# Mutating a minibinder against Sphingobium lysozyme

The target is lysozyme from Sphingobium: MTRITINGTPKTLEDWELGSGVAAQTIKDRYLLGYVGDILLISKREWRLMDELADAEPKDDYEKAIRKMIKAEIPQFRFDIIVELCRDIGLGVFKPSALRRNLSRGNQRSAVLMTTMNEPVEGGLLSFYGPKDKPRMSWMKDRADQWRRWRTPLDK

The starting minibinder: SRKEFYDRLFKRFLRLYDRAMREAERRRRAAERSGDARAARAFDQIEKALDFLLVKVHYLYRQLRRRA

In silico complex, binder last:
């Protein structure tokens, strides 16, 4: 039975549905998009009010190339993070990456944290620690900043 | 297996990280509502430090798992 932890409490998706009134599949879909915390349990109406999650609009030829590599919808703020990452790692590293593949499958949580629920770690956003897999403090700090922005919808 | 052990250990870390991060966010927002800018900045720095710790722990976990 798959459990997810929200605010430190682990429960099955069914138990979260019972307590929140939000369908288990909806909670699962949000979790797979990489959201954490109370936002997993908000109503569909409240979720739709966050419509700033519209598809990314690339600004130049470099960004257009990245957008074509991601075969699924991605909100603008997360796309901007991928563009930032690509300036570090290059398109040659991004194109064959597990990150790109998981983004194209629509699984933004696995693309970032490296894992689906209860599955082994795969490569993801946090796995880019430095050039040629050699850890670099500045890269790790950049990944942490990107992860914080990734999991936090744009606030007003 | 050793890989399974490291996976369980990292998942436990993620649960603790989630708890600490949510508490820091809650305290930061409370400080912002009360106009306590110094406290709000302090909790913001704690949140940033927790995220940096997450990346470092993730790196260590990946090294240990790869070698297992």

All structures here are computed rather than measured, as is every verdict on whether a mutation strengthens, weakens or maintains binding.

## The middle of the binder's helix 2

What does Phe52Leu do to the starting binder?

Prediction: It binds better in the model and becomes the working design. Leucine rests against the same target residues as phenylalanine: Met137, Met140 and Lys141. The binder's Val55 loses a contact and its His58 a hydrogen bond, both with the target's Tyr129. The contacts don't explain the gain, though a smaller hydrophobic side chain may settle more easily against the methionines.

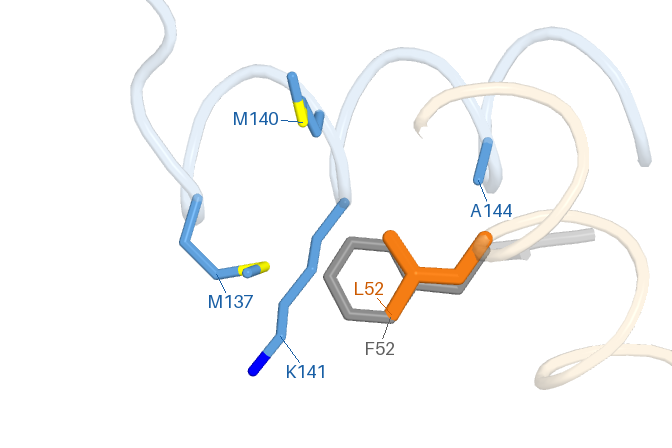
Phe52Leu beside the target's Met137, Met140 and Lys141, with the old side chain gray, the new one orange and target residues blue. The close-ups each come from a single predicted structure, whose polar contacts are dashed; the text counts only contacts that most of the models share.

How does Glu47Gln/His58Arg compare?

Prediction: This candidate is far less likely to bind, by the model, and is dropped. In the working design, Glu47 forms a salt bridge with the target's Arg148, while His58 lies against its Leu126 and Ser127. Glutamine removes a complementary charge, and arginine puts a long, charged chain beside a leucine. No reliable bound structure emerges, and either mutation could be responsible.

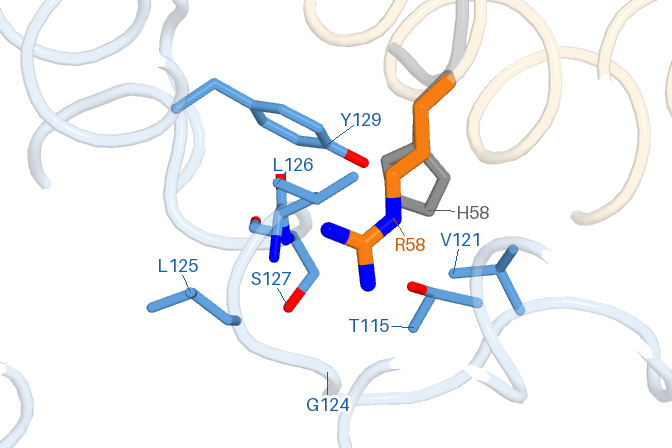
His58Arg near the target's Val121, Leu126, Ser127 and Tyr129.

What about Leu54Ser?

Prediction: It is expected to reduce affinity sharply. The binder's Leu54 nestles against the target's Leu126 and Trp147, both large and hydrophobic. Small, polar serine can cover little of that surface, which may be why the model cannot place this binder with confidence.

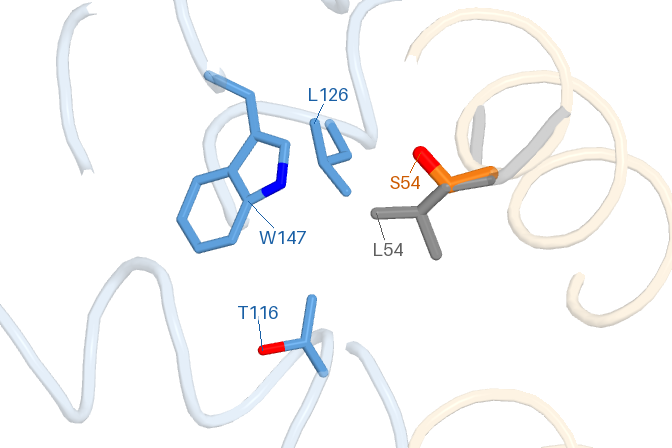
Leu54Ser with the target's Thr116, Leu126 and Trp147.

What happens with His58Phe?

Prediction: The candidate underperforms badly in silico. No dependable arrangement of the complex is found. Phenylalanine is larger than histidine and lacks its hydrogen-bonding nitrogens, so the space beside the target's Leu126 and Ser127 may be too tight or too polar for it.

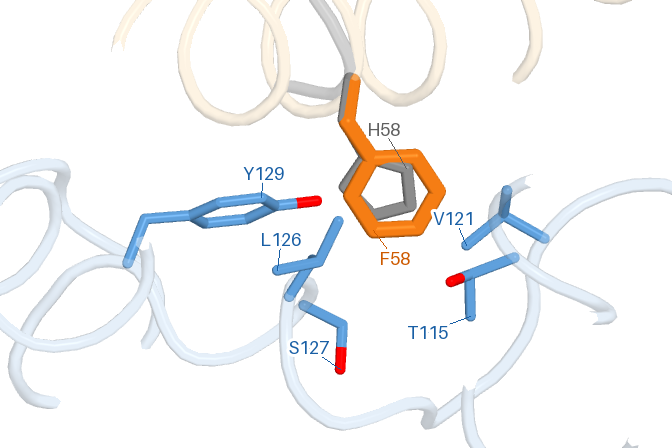
His58Phe among the target's Val121, Leu126, Ser127 and Tyr129.

## The end of helix 2 and the middle of helix 1

Does Arg66Met, near the binder's C-terminus, change anything?

Prediction: Modelled binding stays about the same, so the working design keeps its arginine. Arg66 pairs with the target's Asp133, whereas uncharged methionine finds no lasting partner. The binder also shifts on the target, which makes this weak evidence that the salt bridge is dispensable.

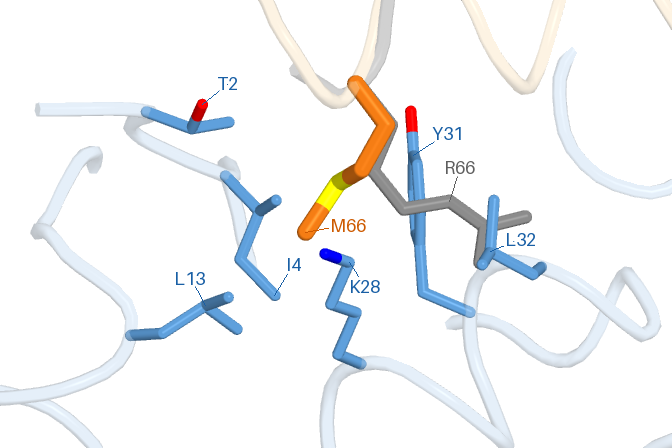
Arg66Met, shown with the target's Ile4, Leu13, Lys28, Tyr31 and Leu32.

How does Asp18Ile, on helix 1, fare?

Prediction: It is predicted to bind much worse. The binder's Asp18 has no consistent contact with the target, yet replacing it leaves the model unsure where the binder sits. No lost contact accounts for this.

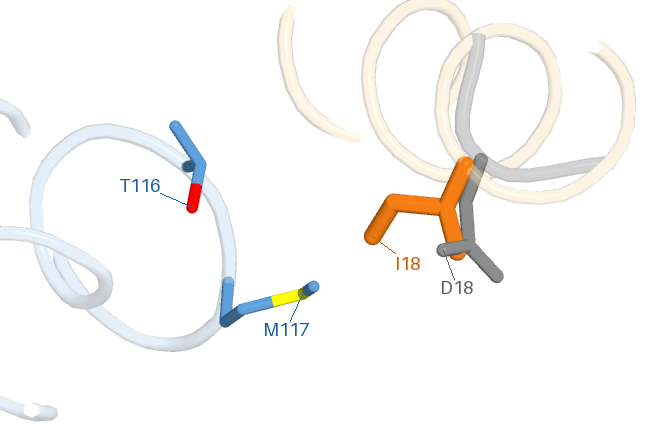
Asp18Ile near the target's Thr116 and Met117.

And Asp18Val?

Prediction: Valine, too, is expected to cut affinity steeply, and Asp18 stays. Again there is no trustworthy complex to inspect. Both replacements remove a negative charge from an arginine-rich helix and add a hydrophobic side chain that branches close to the backbone, so the problem may lie within the binder itself.

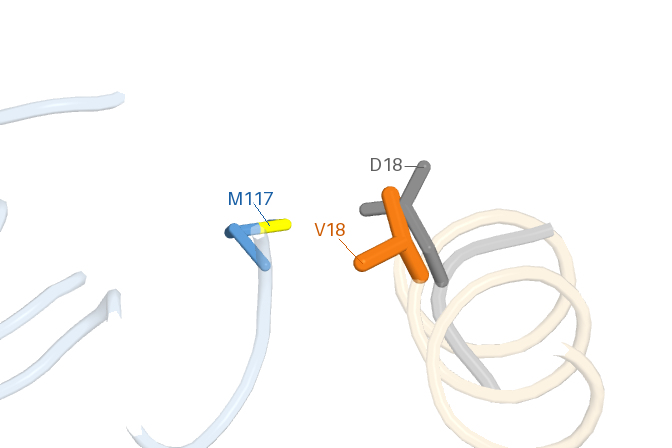
Asp18Val near the target's Met117.

## Facing the target's Leu126 loop and Trp147 helix

What is the effect of His58Val?

Prediction: It outperforms the working design in silico and takes its place, carrying Leu52 along. Valine keeps histidine's contact with the target's Leu126 and gives up the one with Ser127. Since phenylalanine fared poorly here, as did the pair containing arginine, the likely preference is for a compact hydrophobic side chain.

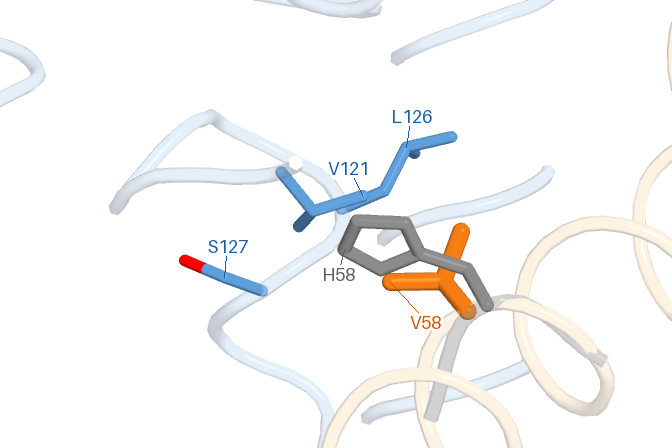
His58Val beside the target's Val121, Leu126 and Ser127.

How does Asp51Glu, on helix 2, perform?

Prediction: The model finds it much less likely to bind. Aspartate sits against the target's Ala144 and Trp147 and forms a salt bridge with its Arg151. Glutamate retains the bridge and the Ala144 contact but trades Trp147 for Arg148, while the binder's Lys48 loses its own contact with that arginine. The charge is unchanged, so one extra carbon seems enough to spoil a close fit.

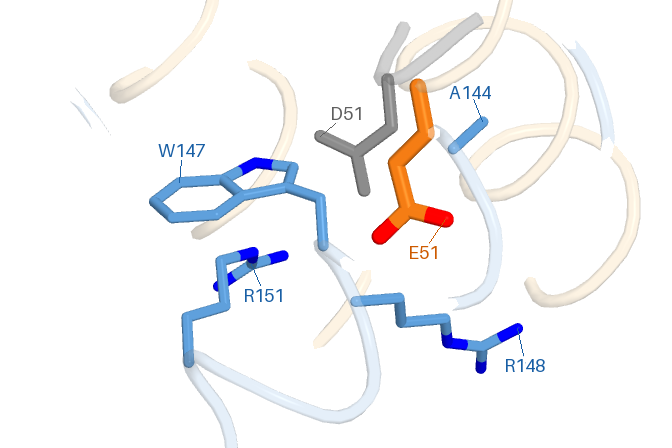
Asp51Glu with the target's Ala144, Trp147, Arg148 and Arg151.

What comes of Met21Lys/Glu47Asn, one mutation on each helix?

Prediction: The pair is predicted to bind far worse, with no well-defined complex. The binder's Met21 leans on the target's Arg151, and its Glu47 pairs with the target's Arg148. Adding a positive charge near one arginine and removing a negative charge near the other could both hurt, but their effects can't be separated.

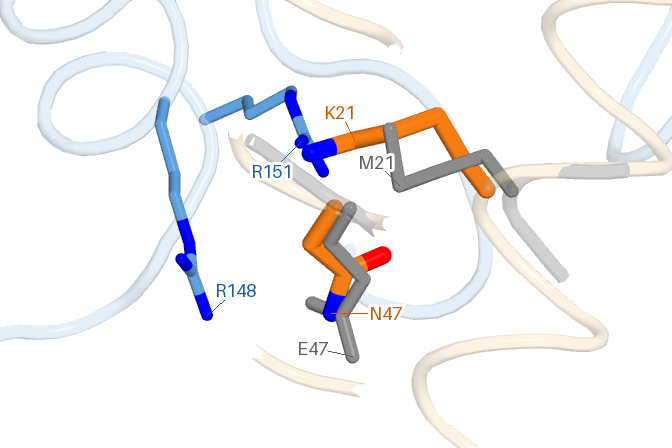
Met21Lys/Glu47Asn with the target's Arg148 and Arg151.

Where does Leu54Val leave the binder?

Prediction: It underperforms in silico, though less drastically than serine did. In the current working design, Leu54 reaches the target's Leu113, Leu126 and Trp147. Valine touches only Leu126. Together, the two substitutions suggest that this position needs leucine's length as well as its hydrophobicity, so Leu54 stays.

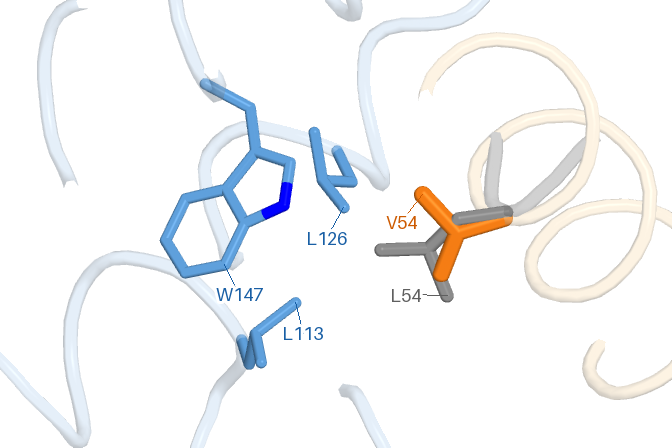
Leu54Val facing the target's Leu113, Leu126 and Trp147.

What does Arg22His/Val55Tyr do?

Prediction: A large drop in affinity is expected, and the binder's placement becomes uncertain. Arg22, on helix 1, has no persistent target contact in the working design. Val55, on helix 2, fits against the target's Met140, Arg143 and Ala144, where a tyrosine ring may not have room. Crowding is plausible, but the mutation at binder position 22 could also contribute.

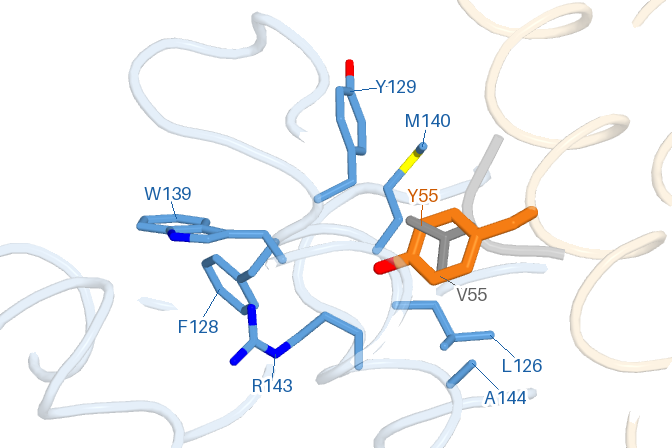
Val55Tyr among the target's Tyr129, Met140, Arg143 and Ala144.

How about the neighbouring mutations Asp51Leu/Leu52Ile?

Prediction: This candidate is far less likely to bind, according to the model, which settles on no convincing complex. Leucine at binder position 51 cannot form aspartate's salt bridge with the target's Arg151. Isoleucine at 52 presents a differently branched shape to the target's Met137, Met140 and Lys141. Lost charge, altered fit or both may be the cause.

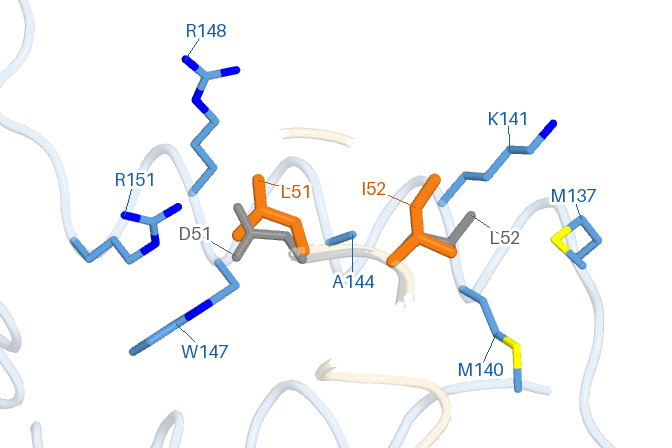
Asp51Leu/Leu52Ile along the target's Met137, Met140, Lys141, Ala144, Trp147 and Arg151.

## Helix 1 and the later turns of helix 2

What follows from Tyr17Phe, on helix 1?

Prediction: It is predicted to bind worse, and tyrosine is retained. Tyr17 hydrogen-bonds to the target's Trp147. Phenylalanine, which lacks only the hydroxyl group, makes no stable target contact, and the binder's Tyr61 also comes away from the target's Val121. That hydroxyl appears to help hold the binder in position.

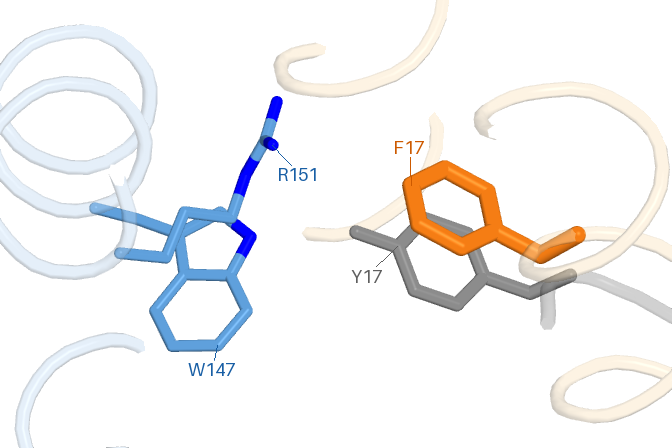
Tyr17Phe beside the target's Trp147 and Arg151.

How does Arg22Asn/Val55Phe turn out?

Prediction: It underperforms by a wide margin in silico, without a credible bound structure. As with the earlier pair at these positions, an aromatic ring replaces the valine lying against the target's Met140, Arg143 and Ala144. That again suggests limited space, but both candidates also remove the binder's Arg22, so neither isolates the cause.

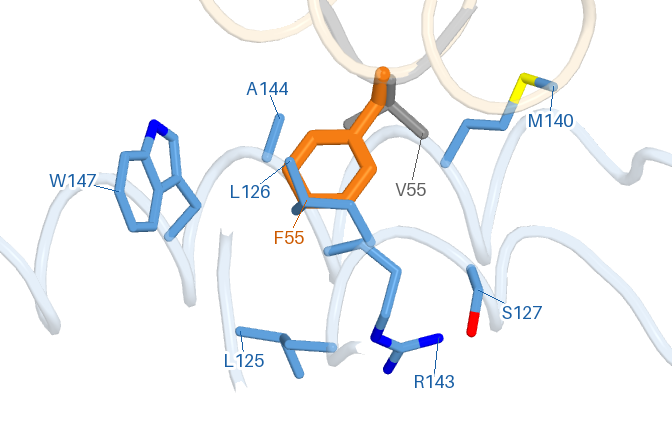
Val55Phe near the target's Leu126, Met140, Arg143, Ala144 and Trp147.

What is the result of Leu52Phe/Arg62Ile, both on helix 2?

Prediction: Expected affinity is essentially unchanged, and the pair is not adopted. The restored phenylalanine meets the target's Met137, Met140 and Lys141, just as leucine does. Isoleucine keeps arginine's contacts with the target's Val121 and Ser127. Since leucine was favored at binder position 52 earlier, a loss there may offset a gain at 62, or both mutations may be neutral in this setting.

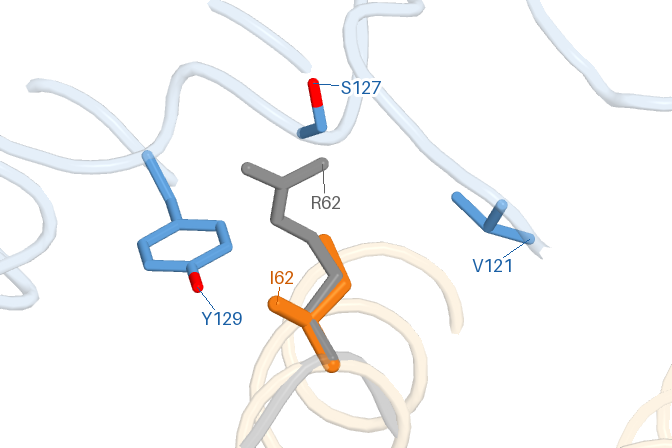
Arg62Ile beside the target's Val121, Ser127 and Tyr129.

What does Met21Leu/Arg62Ile bring?

Prediction: The pair is expected to enhance affinity and joins the working design. Leu21 preserves methionine's contact with the target's Arg151. Ile62 touches the target's Val121 and Ser127 and now also its Glu122, which gains a salt bridge with the binder's Arg66. Isoleucine may suit the valine in this loop while leaving room for that bridge, but neither mutation was tried alone, so the credit belongs to the pair.

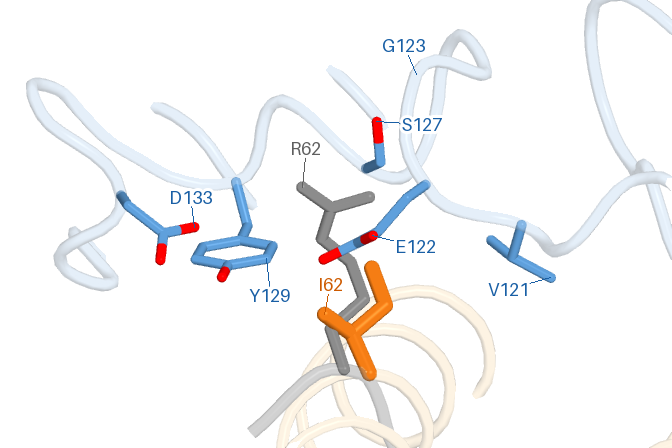
Arg62Ile with the target's Val121, Glu122, Ser127 and Asp133.

## The assembled interface

The best design combines Met21Leu/Phe52Leu/His58Val/Arg62Ile. It is predicted to bind far better than the starting binder, with a confidently modelled interface.

Its sequence is: SRKEFYDRLFKRFLRLYDRALREAERRRRAAERSGDARAARAFDQIEKALDLLLVKVVYLYIQLRRRA

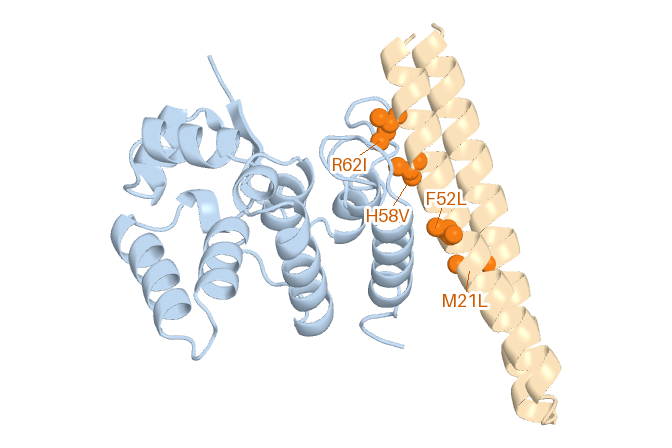
The final complex, with the target pale blue, the binder pale orange and the side chains that differ from the start as orange spheres.

## What this target wants from a binder

The predictions favor a hydrophobic stripe along helix 2, with each side chain sized to its site. Binder position 54 does best with leucine, long enough to span the target's Leu126 and Trp147, while 58 prefers compact valine against Leu126. Leucine at 52 and valine at 55 cover the target helix around Met140. Further along, the binder's Tyr59 meets the target's Tyr129, Pro135 and Met140, though it was never varied.

Around that stripe, the model favors precise polar partners: a short aspartate at binder position 51 for the target's Arg151, and a tyrosine at 17 to hydrogen-bond with the target's Trp147. Leucine at binder position 21 and isoleucine at 62 are favored as a pair, with the binder's Arg66 bridging to the target's Glu122 and Asp133.

In the binder, the predictions argue against shortening position 54, lengthening 51, placing phenylalanine at 58, or swapping Asp18 for valine or isoleucine. Aromatic rings at 55 and loss of the negative charge at 47 also look risky, although both were seen only alongside other mutations.